# Side-chain edits to a minibinder against the pyocin activator protein PrtN

Target, PrtN from an unclassified Planctomycetota bacterium: MSSNSEVKSIGIIKDLAELPLGAIISEDALAKIFDRHQVSVKRAVERKELPPSVRLFGEPVWTAGTLIAHLEKRLRVAADEQTKLEKRIGELTA

Starting binder, 83 residues in four helices: SIKKKLYEEAVEFFKAVKKTRPAFKALKEKIKKKHGGDEKKVAEELKEIAKQLGIDEDFAELFLNDEAFKELEKEVEELVANQ

Predicted starting complex, target first:
Amino acid sequence: MSSNSEVKSIGIIKDLAELPLGAIISEDALAKIFDRHQVSVKRAVERKELPPSVRLFGEPVWTAGTLIAHLEKRLRVAADEQTKLEKRIGELTA
Amino acid sequence: SIKKKLYEEAVEFFKAVKKTRPAFKALKEKIKKKHGGDEKKVAEELKEIAKQLGIDEDFAELFLNDEAFKELEKEVEELVANQ
């Protein structure tokens, strides 16, 4: 059974929302949150599903707010694209 | 707030998927009929159509797999309940 990243991002967003928006999140800490939802941080980076990190003493980090905003935007874009998708599918079926 | 907006976006995503599922299922049936039930040819055409529509295989599963859709529904219901 294949996993669905949009469904799993809802759970990830729930976990991130428990943190202060200014909380600094290391790649290791993010990996622990993602692992709870069976998502790979390395795969997400490769697929460009995460916002750009910033450097703190040479290490990549994010804030909780930046991660939440990015994931919410991806979810909104996916929802907005559904109206276009439904119409295009209908044209292919007609 | 940001948290409330996030819950609203998750609900809107769920509604959009629910609305699109019948159209995708109808397309699959047309393709099945076109190929006389040849599952290999059906899978090949669906993969190509998904590419043209800009959706990946995992995303298309929300439209074709009832278990995947129920999983989405459960996540959204839990999110709303915590509001």
């Amino acid at each position: 059974m294949s996993s669905n990243s949009e469904v799993k991002s809802i759970g990830i967003i729930k976990d991130l929302a428990e943190l202060p928006l200014g909380a600094i999140i290391s790649e290791d800490a993010l990996a622990k949150i993602f692992d709870r939802h069976q998502v790979s941080v390395k795969r997400a980076v490769e697929r460009k599903e995460l916002p750009p990190s910033v450097r703190l003493f040479g290490e990549p980090v994010w804030t909780a707010g930046t991660l939440i905003a990015h994931l919410e935007k991806r979810l909104r874009v996916a929802a907005d694209e559904q109206t276009k998708l439904e119409k295009r599918i209908g044209e292919l079926t007609a | 707030s940001i948290k409330k907006k996030l819950y609203e976006e998750a609900v809107e995503f769920f509604k959009a998927v629910k609305k699109t599922r019948p159209a995708f299922k109808a397309l699959k049936e047309k393709i099945k009929k076109k190929h006389g039930g040849d599952e290999k040819k059906v899978a090949e055409e669906l993969k190509e159509i998904a590419k043209q529509l800009g959706i990946d295989e995992d995303f298309a599963e929300l439209f074709l797999n009832d278990e995947a859709f129920k999983e989405l529904e459960k996540e959204v219901e839990e999110l709303v309940a915590n509001q």

The site spanned two helical stretches of the target, one from Ser3 to Ala17 and a longer one from Gly65 to Thr93. The binder's first helix ran along the longer stretch, while its third and fourth lay near the target's N-terminal end. Every structure, gain, loss and tie described here was computed, not measured. Each trial edited the best binder so far, called the reference.

## 1. Glu61Gln/Glu75Asp

The predicted affinity of Glu61Gln/Glu75Asp was improved, and this variant became the reference. Position 61, in helix 3, gave up a negative charge and a faint contact with target Met1. In helix 4, Glu75 had grazed target Val7, Ile10 and Gly11, whereas the shorter Asp grazed Ile10 and Lys14. Such light contacts did not explain the gain or assign it to either edit.

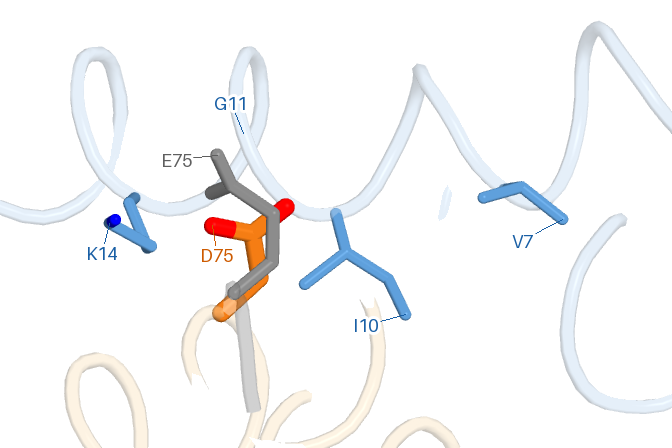
Glu75Asp beside target Val7, Ile10, Gly11 and Lys14, with the old side chain gray, the new one orange and the target blue. Throughout, dashed lines are the polar contacts of just the one model drawn; the discussion ignores those that don't recur across predictions.

## 2. Glu9Leu/Asp75Ser

With Glu9Leu/Asp75Ser, the modelled association deteriorated, and both edits were dropped. Leu9, in helix 1, removed a like-charge pairing with target Glu72 and added contact with target Leu75, which looked favorable. Ser75, however, lost the light touch on target Ile10 and Lys14 and only brushed Val7. Either edit could have been responsible.

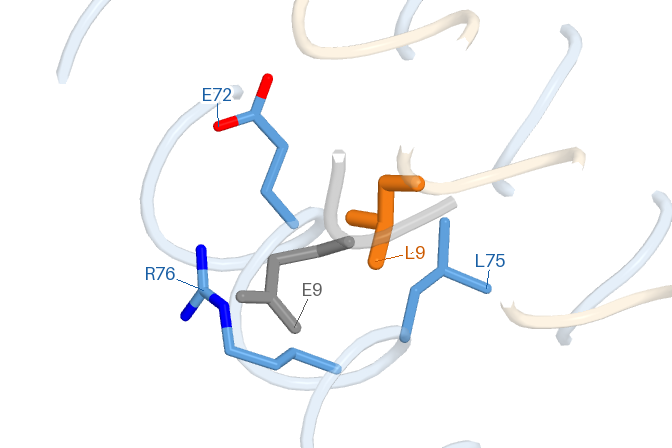
Glu9Leu with target Glu72, Leu75 and Arg76.

## 3. Lys5Tyr/Leu27His

The Lys5Tyr/Leu27His variant was a weaker binder in the model and was set aside. Lys5 had rested on target Glu72, but Tyr found no steady partner. Near the other end of helix 1, His27 kept target Leu92 and traded Ile89 for Thr93. Losing a positive charge beside an acid and putting a polar ring on a hydrophobic patch were both plausible costs.

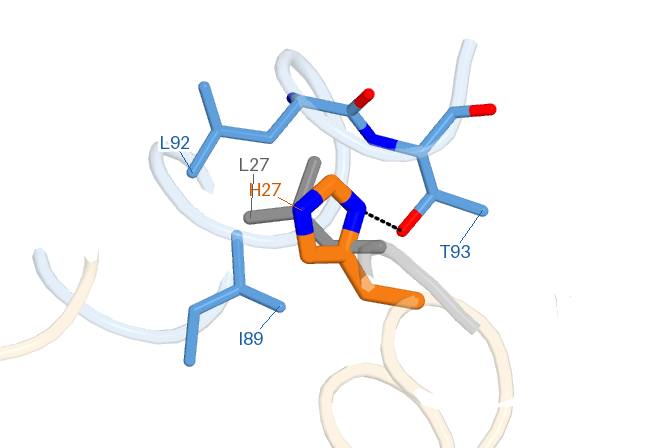
Leu27His with target Ile89, Leu92 and Thr93.

## 4. Lys30Ser

Carrying Lys30Ser, the computed complex appeared less stable than the reference, so Lys stayed. It had hydrogen-bonded to the backbone of target Leu92, Thr93 and Ala94, while Ser hardly reached Thr93. A helix end exposes backbone carbonyls, and a long, positive side chain probably suited them.

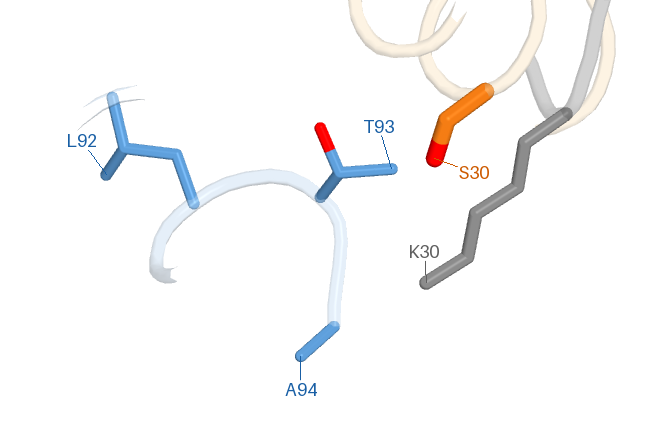
Lys30Ser with target Leu92, Thr93 and Ala94.

## 5. Phe13Ile

Phe13Ile was predicted to make binding far weaker and was rejected. Phe13, in helix 1, had bridged the two target helices, touching Val7 on one and Leu75, Ala78 and Ala79 on the other. With Ile, the binder could not be placed reliably. A shorter, branched side chain presumably could not fill the space as a broad ring did.

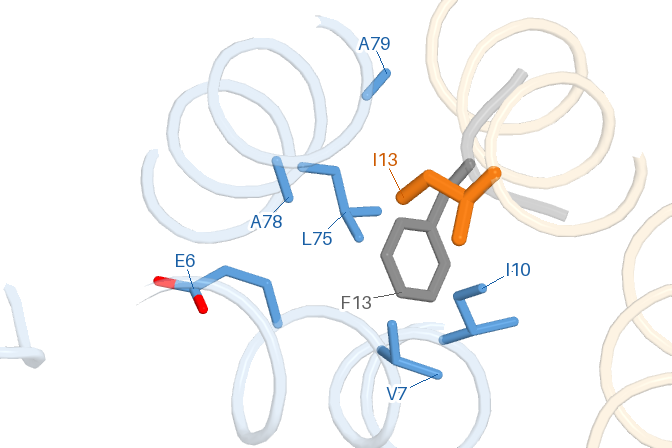
Phe13Ile among target Glu6, Val7, Ile10, Leu75, Ala78 and Ala79.

## 6. Lys30Trp

Predicted affinity for Lys30Trp was severely compromised, and the edit was discarded. No dependable binding arrangement emerged, so there were no new contacts to inspect. A rigid, uncharged ring probably could not reproduce the hydrogen bonds from Lys to the end of the target helix.

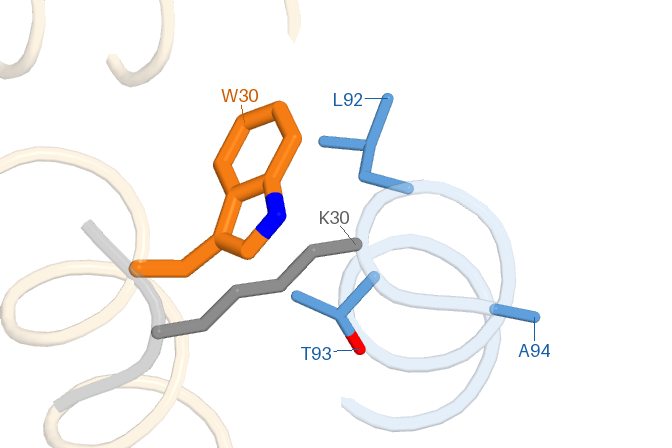
Lys30Trp with target Leu92, Thr93 and Ala94.

## 7. Lys30Tyr/Leu79Ala

With Lys30Tyr/Leu79Ala, the computed association deteriorated sharply, and neither edit was kept. The binder's placement was again uncertain. Tyr removed the amine at position 30, and Ala removed a helix 4 side chain that had lain against target Ile10 and Lys14. The earlier losses at position 30 made Tyr a likely culprit, but Ala may have contributed.

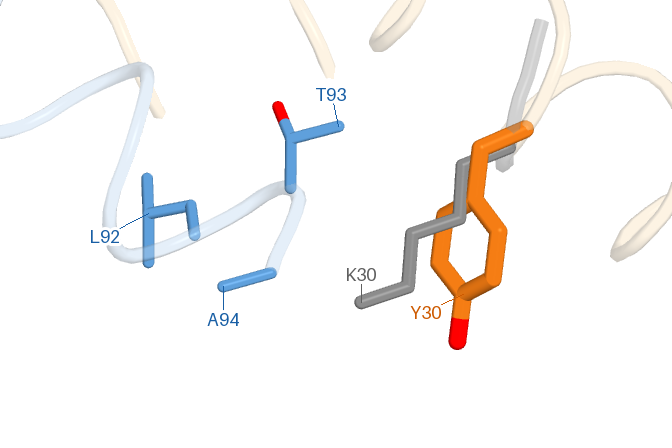
Lys30Tyr, laid onto the earlier design's pose, with target Leu92, Thr93 and Ala94.

## 8. Ala10Val

The modelled Ala10Val variant was about equal to the reference as a binder and was not adopted. Ala10, in helix 1, had only skimmed target Leu75, while Val pressed against both Leu75 and Ile10. There seemed to be room for more hydrophobic bulk, but no clear reward for it.

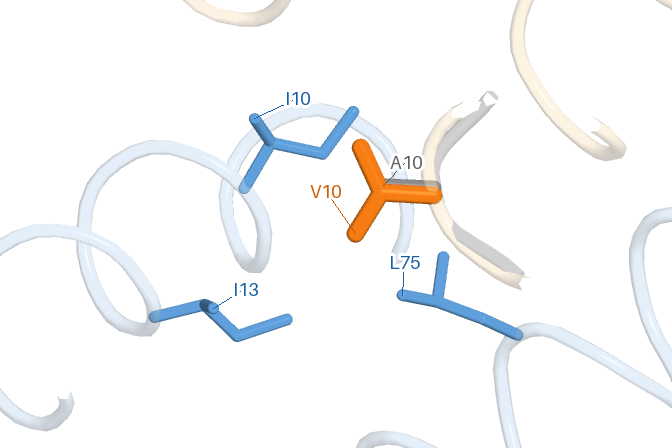
Ala10Val with target Ile10, Ile13 and Leu75.

## 9. Lys5Glu

Carrying Lys5Glu, the predicted complex was less stable, and Lys was retained. The edit replaced packing against target Glu72 with two negative charges close together. Repulsion was the likely cost, and the earlier loss with Tyr was also consistent with a preference for positive charge here.

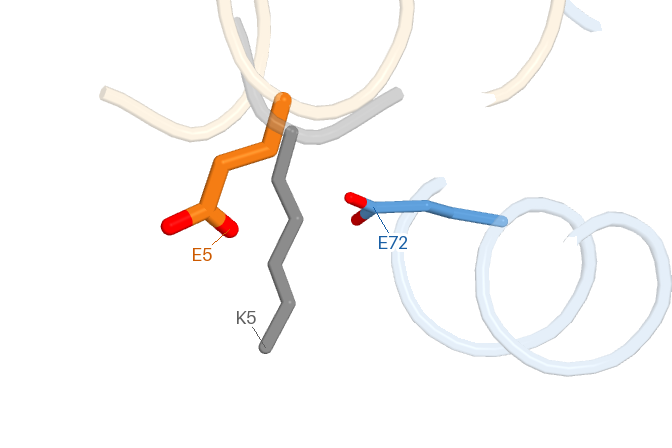
Lys5Glu beside target Glu72.

## 10. Phe59Glu

Phe59Glu was expected to tighten binding and entered the reference. Phe59, in helix 3, had touched target Ser3, Val7 and Gln82. Glu kept only Ser3 but hydrogen-bonded to it, and binder Phe13 gained contact with that serine too. The polar start of the target helix apparently suited a hydrogen-bond acceptor better than a ring, despite the lost packing.

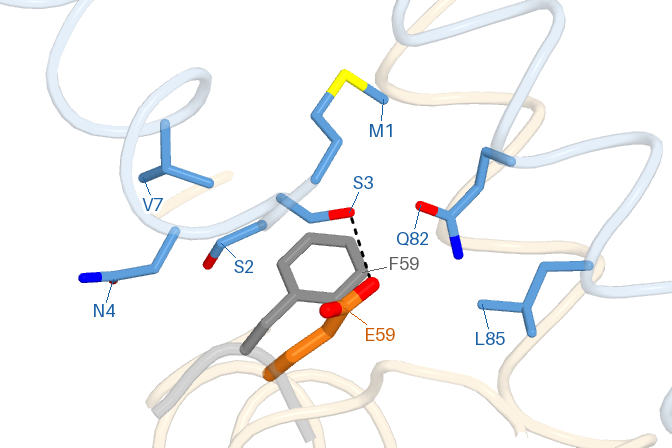
Phe59Glu with target residues including Ser3, Asn4, Val7 and Gln82.

## 11. Asp58Tyr

Predicted affinity for Asp58Tyr was essentially unaltered, so Asp remained. Tyr, in helix 3, gave up a hydrogen bond to target Asn4 but still lay against it and reached Val7. Binder Leu72 meanwhile lost its own contact with target Val7, so gains and losses may have cancelled.

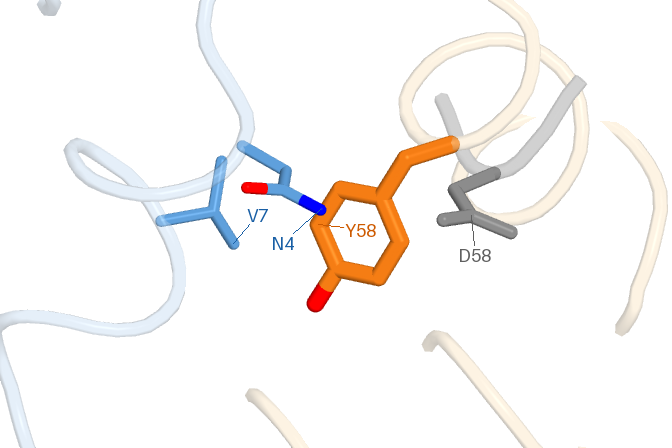
Asp58Tyr with target Asn4 and Val7.

## 12. Ala23Tyr

With Ala23Tyr, the modelled association worsened, and the edit was abandoned. Ala23, in helix 1, had sat against target Ile89. Tyr kept that contact, reached Gly90 and hydrogen-bonded to Glu86. However, binder Thr20 lost target Glu86 and binder Leu27 lost target Leu92, suggesting that the ring disturbed a close fit between the helices.

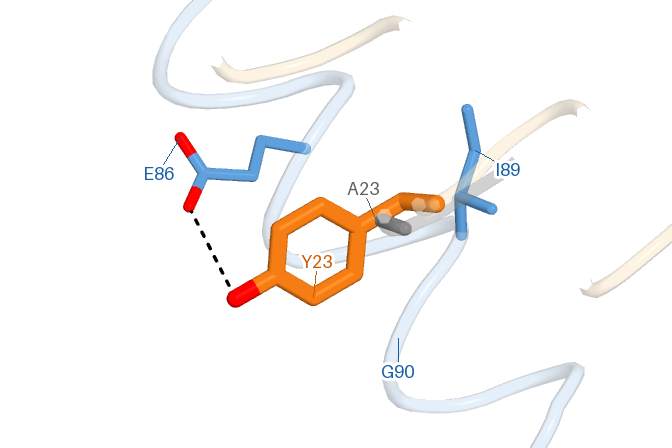
Ala23Tyr with target Glu86, Ile89 and Gly90.

## 13. Ala16Asn/Leu72Ile

The Ala16Asn/Leu72Ile variant was a much weaker binder in the model and was not kept. In helix 1, position 16 exchanged packing on target Gln82 for a hydrogen bond to the backbone of target Ala79. In helix 4, Leu72 had rested on target Val7, whereas Ile only grazed Val7 and Ile10. Poorer packing at either position could have outweighed the new bond.

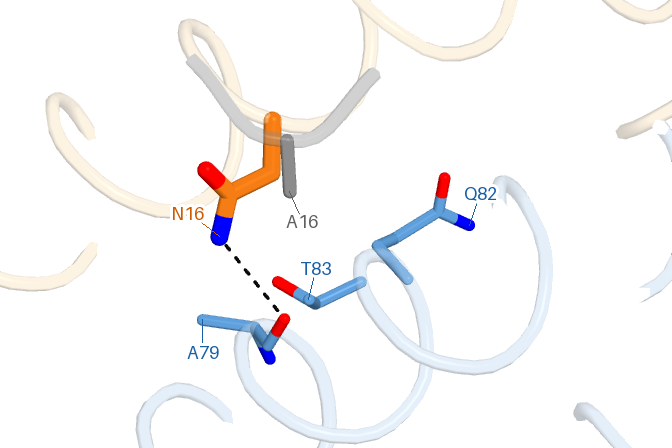
Ala16Asn with target Ala79, Gln82 and Thr83.

## 14. Phe13Trp

Carrying Phe13Trp, the computed complex appeared more stable, and this variant became the reference. Trp kept the contacts of Phe with target Ser3, Glu6, Val7, Leu75, Ala78 and Ala79, and added Ile10. Binder Val76 also came against target Ile10. Together with the Ile result, this suggested that the space between the target helices rewarded a large aromatic surface.

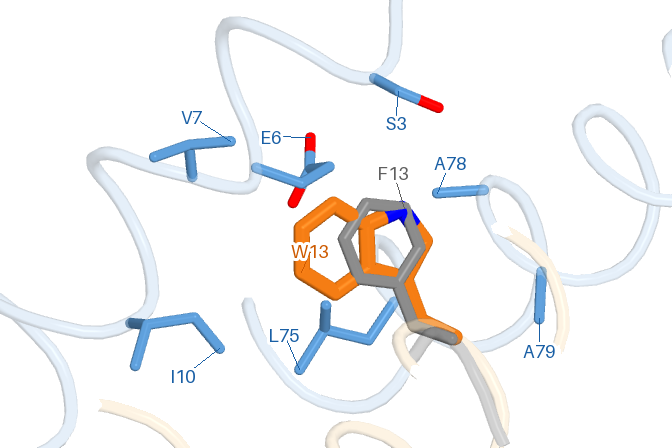
Phe13Trp among target Ser3, Glu6, Val7, Ile10, Leu75, Ala78 and Ala79.

## 15. Lys3Arg/Leu72Ala

Lys3Arg/Leu72Ala was predicted to weaken binding greatly and was rejected. At the start of helix 1, Arg kept the backbone hydrogen bond to target Ala17 and added one to Leu19, but lost packing on Ala17 and Leu21. Ala72 scarcely touched target Val7. Both pairs that replaced binder Leu72 had now fared badly, which implicated that position without isolating it.

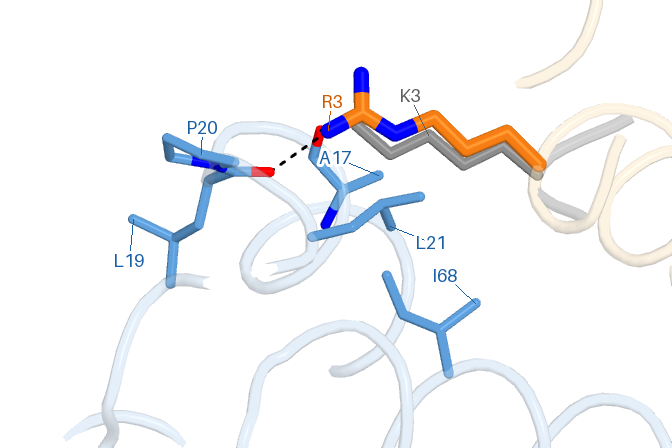
Lys3Arg with target Ala17, Leu19, Pro20, Leu21 and Ile68.

## 16. Ile2Thr/Glu9Ala

Predicted affinity for Ile2Thr/Glu9Ala was improved, and both edits were carried forward. Thr2 kept target Leu21 and exchanged Ala69 for Ile68. Ala9 lay against target Glu72, Leu75 and Arg76 without the like-charge pairing of Glu. Relief of repulsion may have helped, but Leu9 had offered the same relief in a pair that lost ground, so the credit remained uncertain.

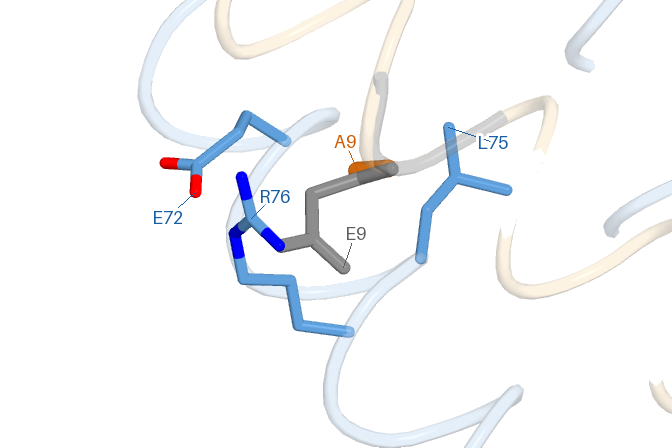
Glu9Ala with target Glu72, Leu75 and Arg76.

## 17. Val17Phe

With Val17Phe, the modelled association held about level, and the reference stood. Phe, in helix 1, kept the contact of Val with target Gln82 and extended to Val7. Binder Trp13, Asp56 and Asp58 each lost a contact near the target's N-terminus, perhaps offsetting the addition.

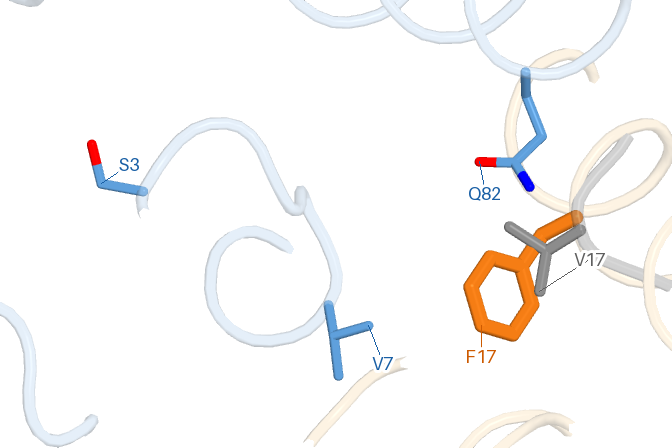
Val17Phe with target Ser3, Val7 and Gln82.

## 18. Val17Ala

The Val17Ala variant was a weaker binder by prediction, so Val stayed. Ala barely reached target Gln82, and binder Trp13 lost target Ser3. Position 17 seemed to need enough bulk to meet Gln82, with no benefit from going beyond Val.

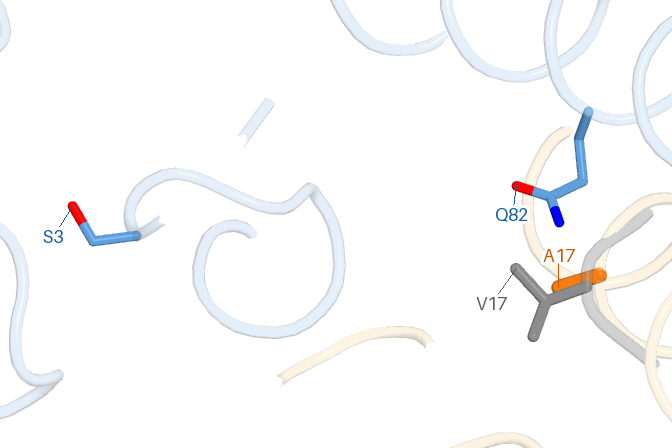
Val17Ala with target Ser3 and Gln82.

## 19. Lys5Arg

Carrying Lys5Arg, the computed complex appeared as stable as the reference, which was left unchanged. Arg preserved the packing on target Glu72 and the backbone hydrogen bond with Arg76, and added a salt bridge to Glu72. Either positive residue seemed adequate, perhaps because water competes with an exposed salt bridge.

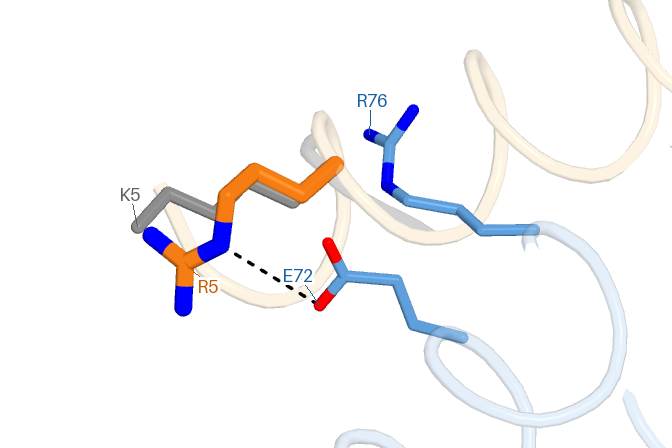
Lys5Arg with target Glu72 and Arg76.

## The final design and the target's preferences

The best design came from trial 16 and carried Ile2Thr/Glu9Ala/Phe13Trp/Phe59Glu/Glu61Gln/Glu75Asp. It was predicted to bind far better than the starting binder, with a confidently modelled interface.

Final binder: STKKKLYEAAVEWFKAVKKTRPAFKALKEKIKKKHGGDEKKVAEELKEIAKQLGIDEDEAQLFLNDEAFKELEKDVEELVANQ

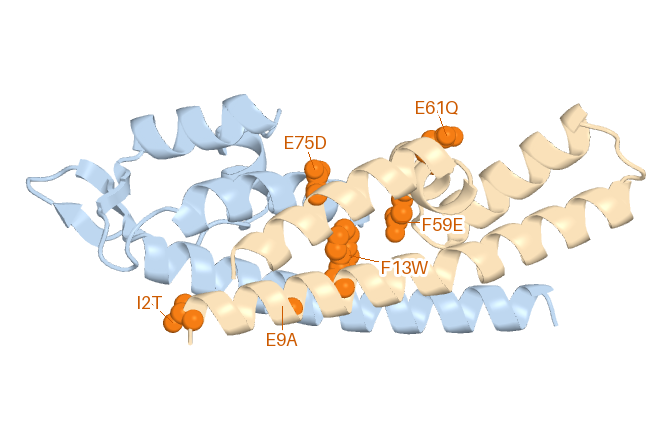
The whole final complex, with the target pale blue, the binder pale orange and side chains that differ from the start as orange spheres.

The predictions favored an interface carried mainly by binder helix 1. They called for a large aromatic at position 13, best as Trp, between the target helices, and for Lys30 against the backbone of target Leu92 to Ala94. They also preferred a positive residue at position 5 beside target Glu72, at least the bulk of Val at 17 against Gln82, and a small residue at 23 against Ile89. In helix 3, Glu59 facing target Ser3 was preferred to Phe.

Paired edits gave less certain support for Thr2, Lys3, Ala9, Ala16, Leu27, Gln61, Leu72, Asp75 and Leu79 in the binder. The predictions argued against Ile at 13, Ser or an aromatic at 30, an acid at 5, Ala at 17 and Tyr at 23. Extra bulk at 10, 17 or 58 added contacts without any expected gain in binding.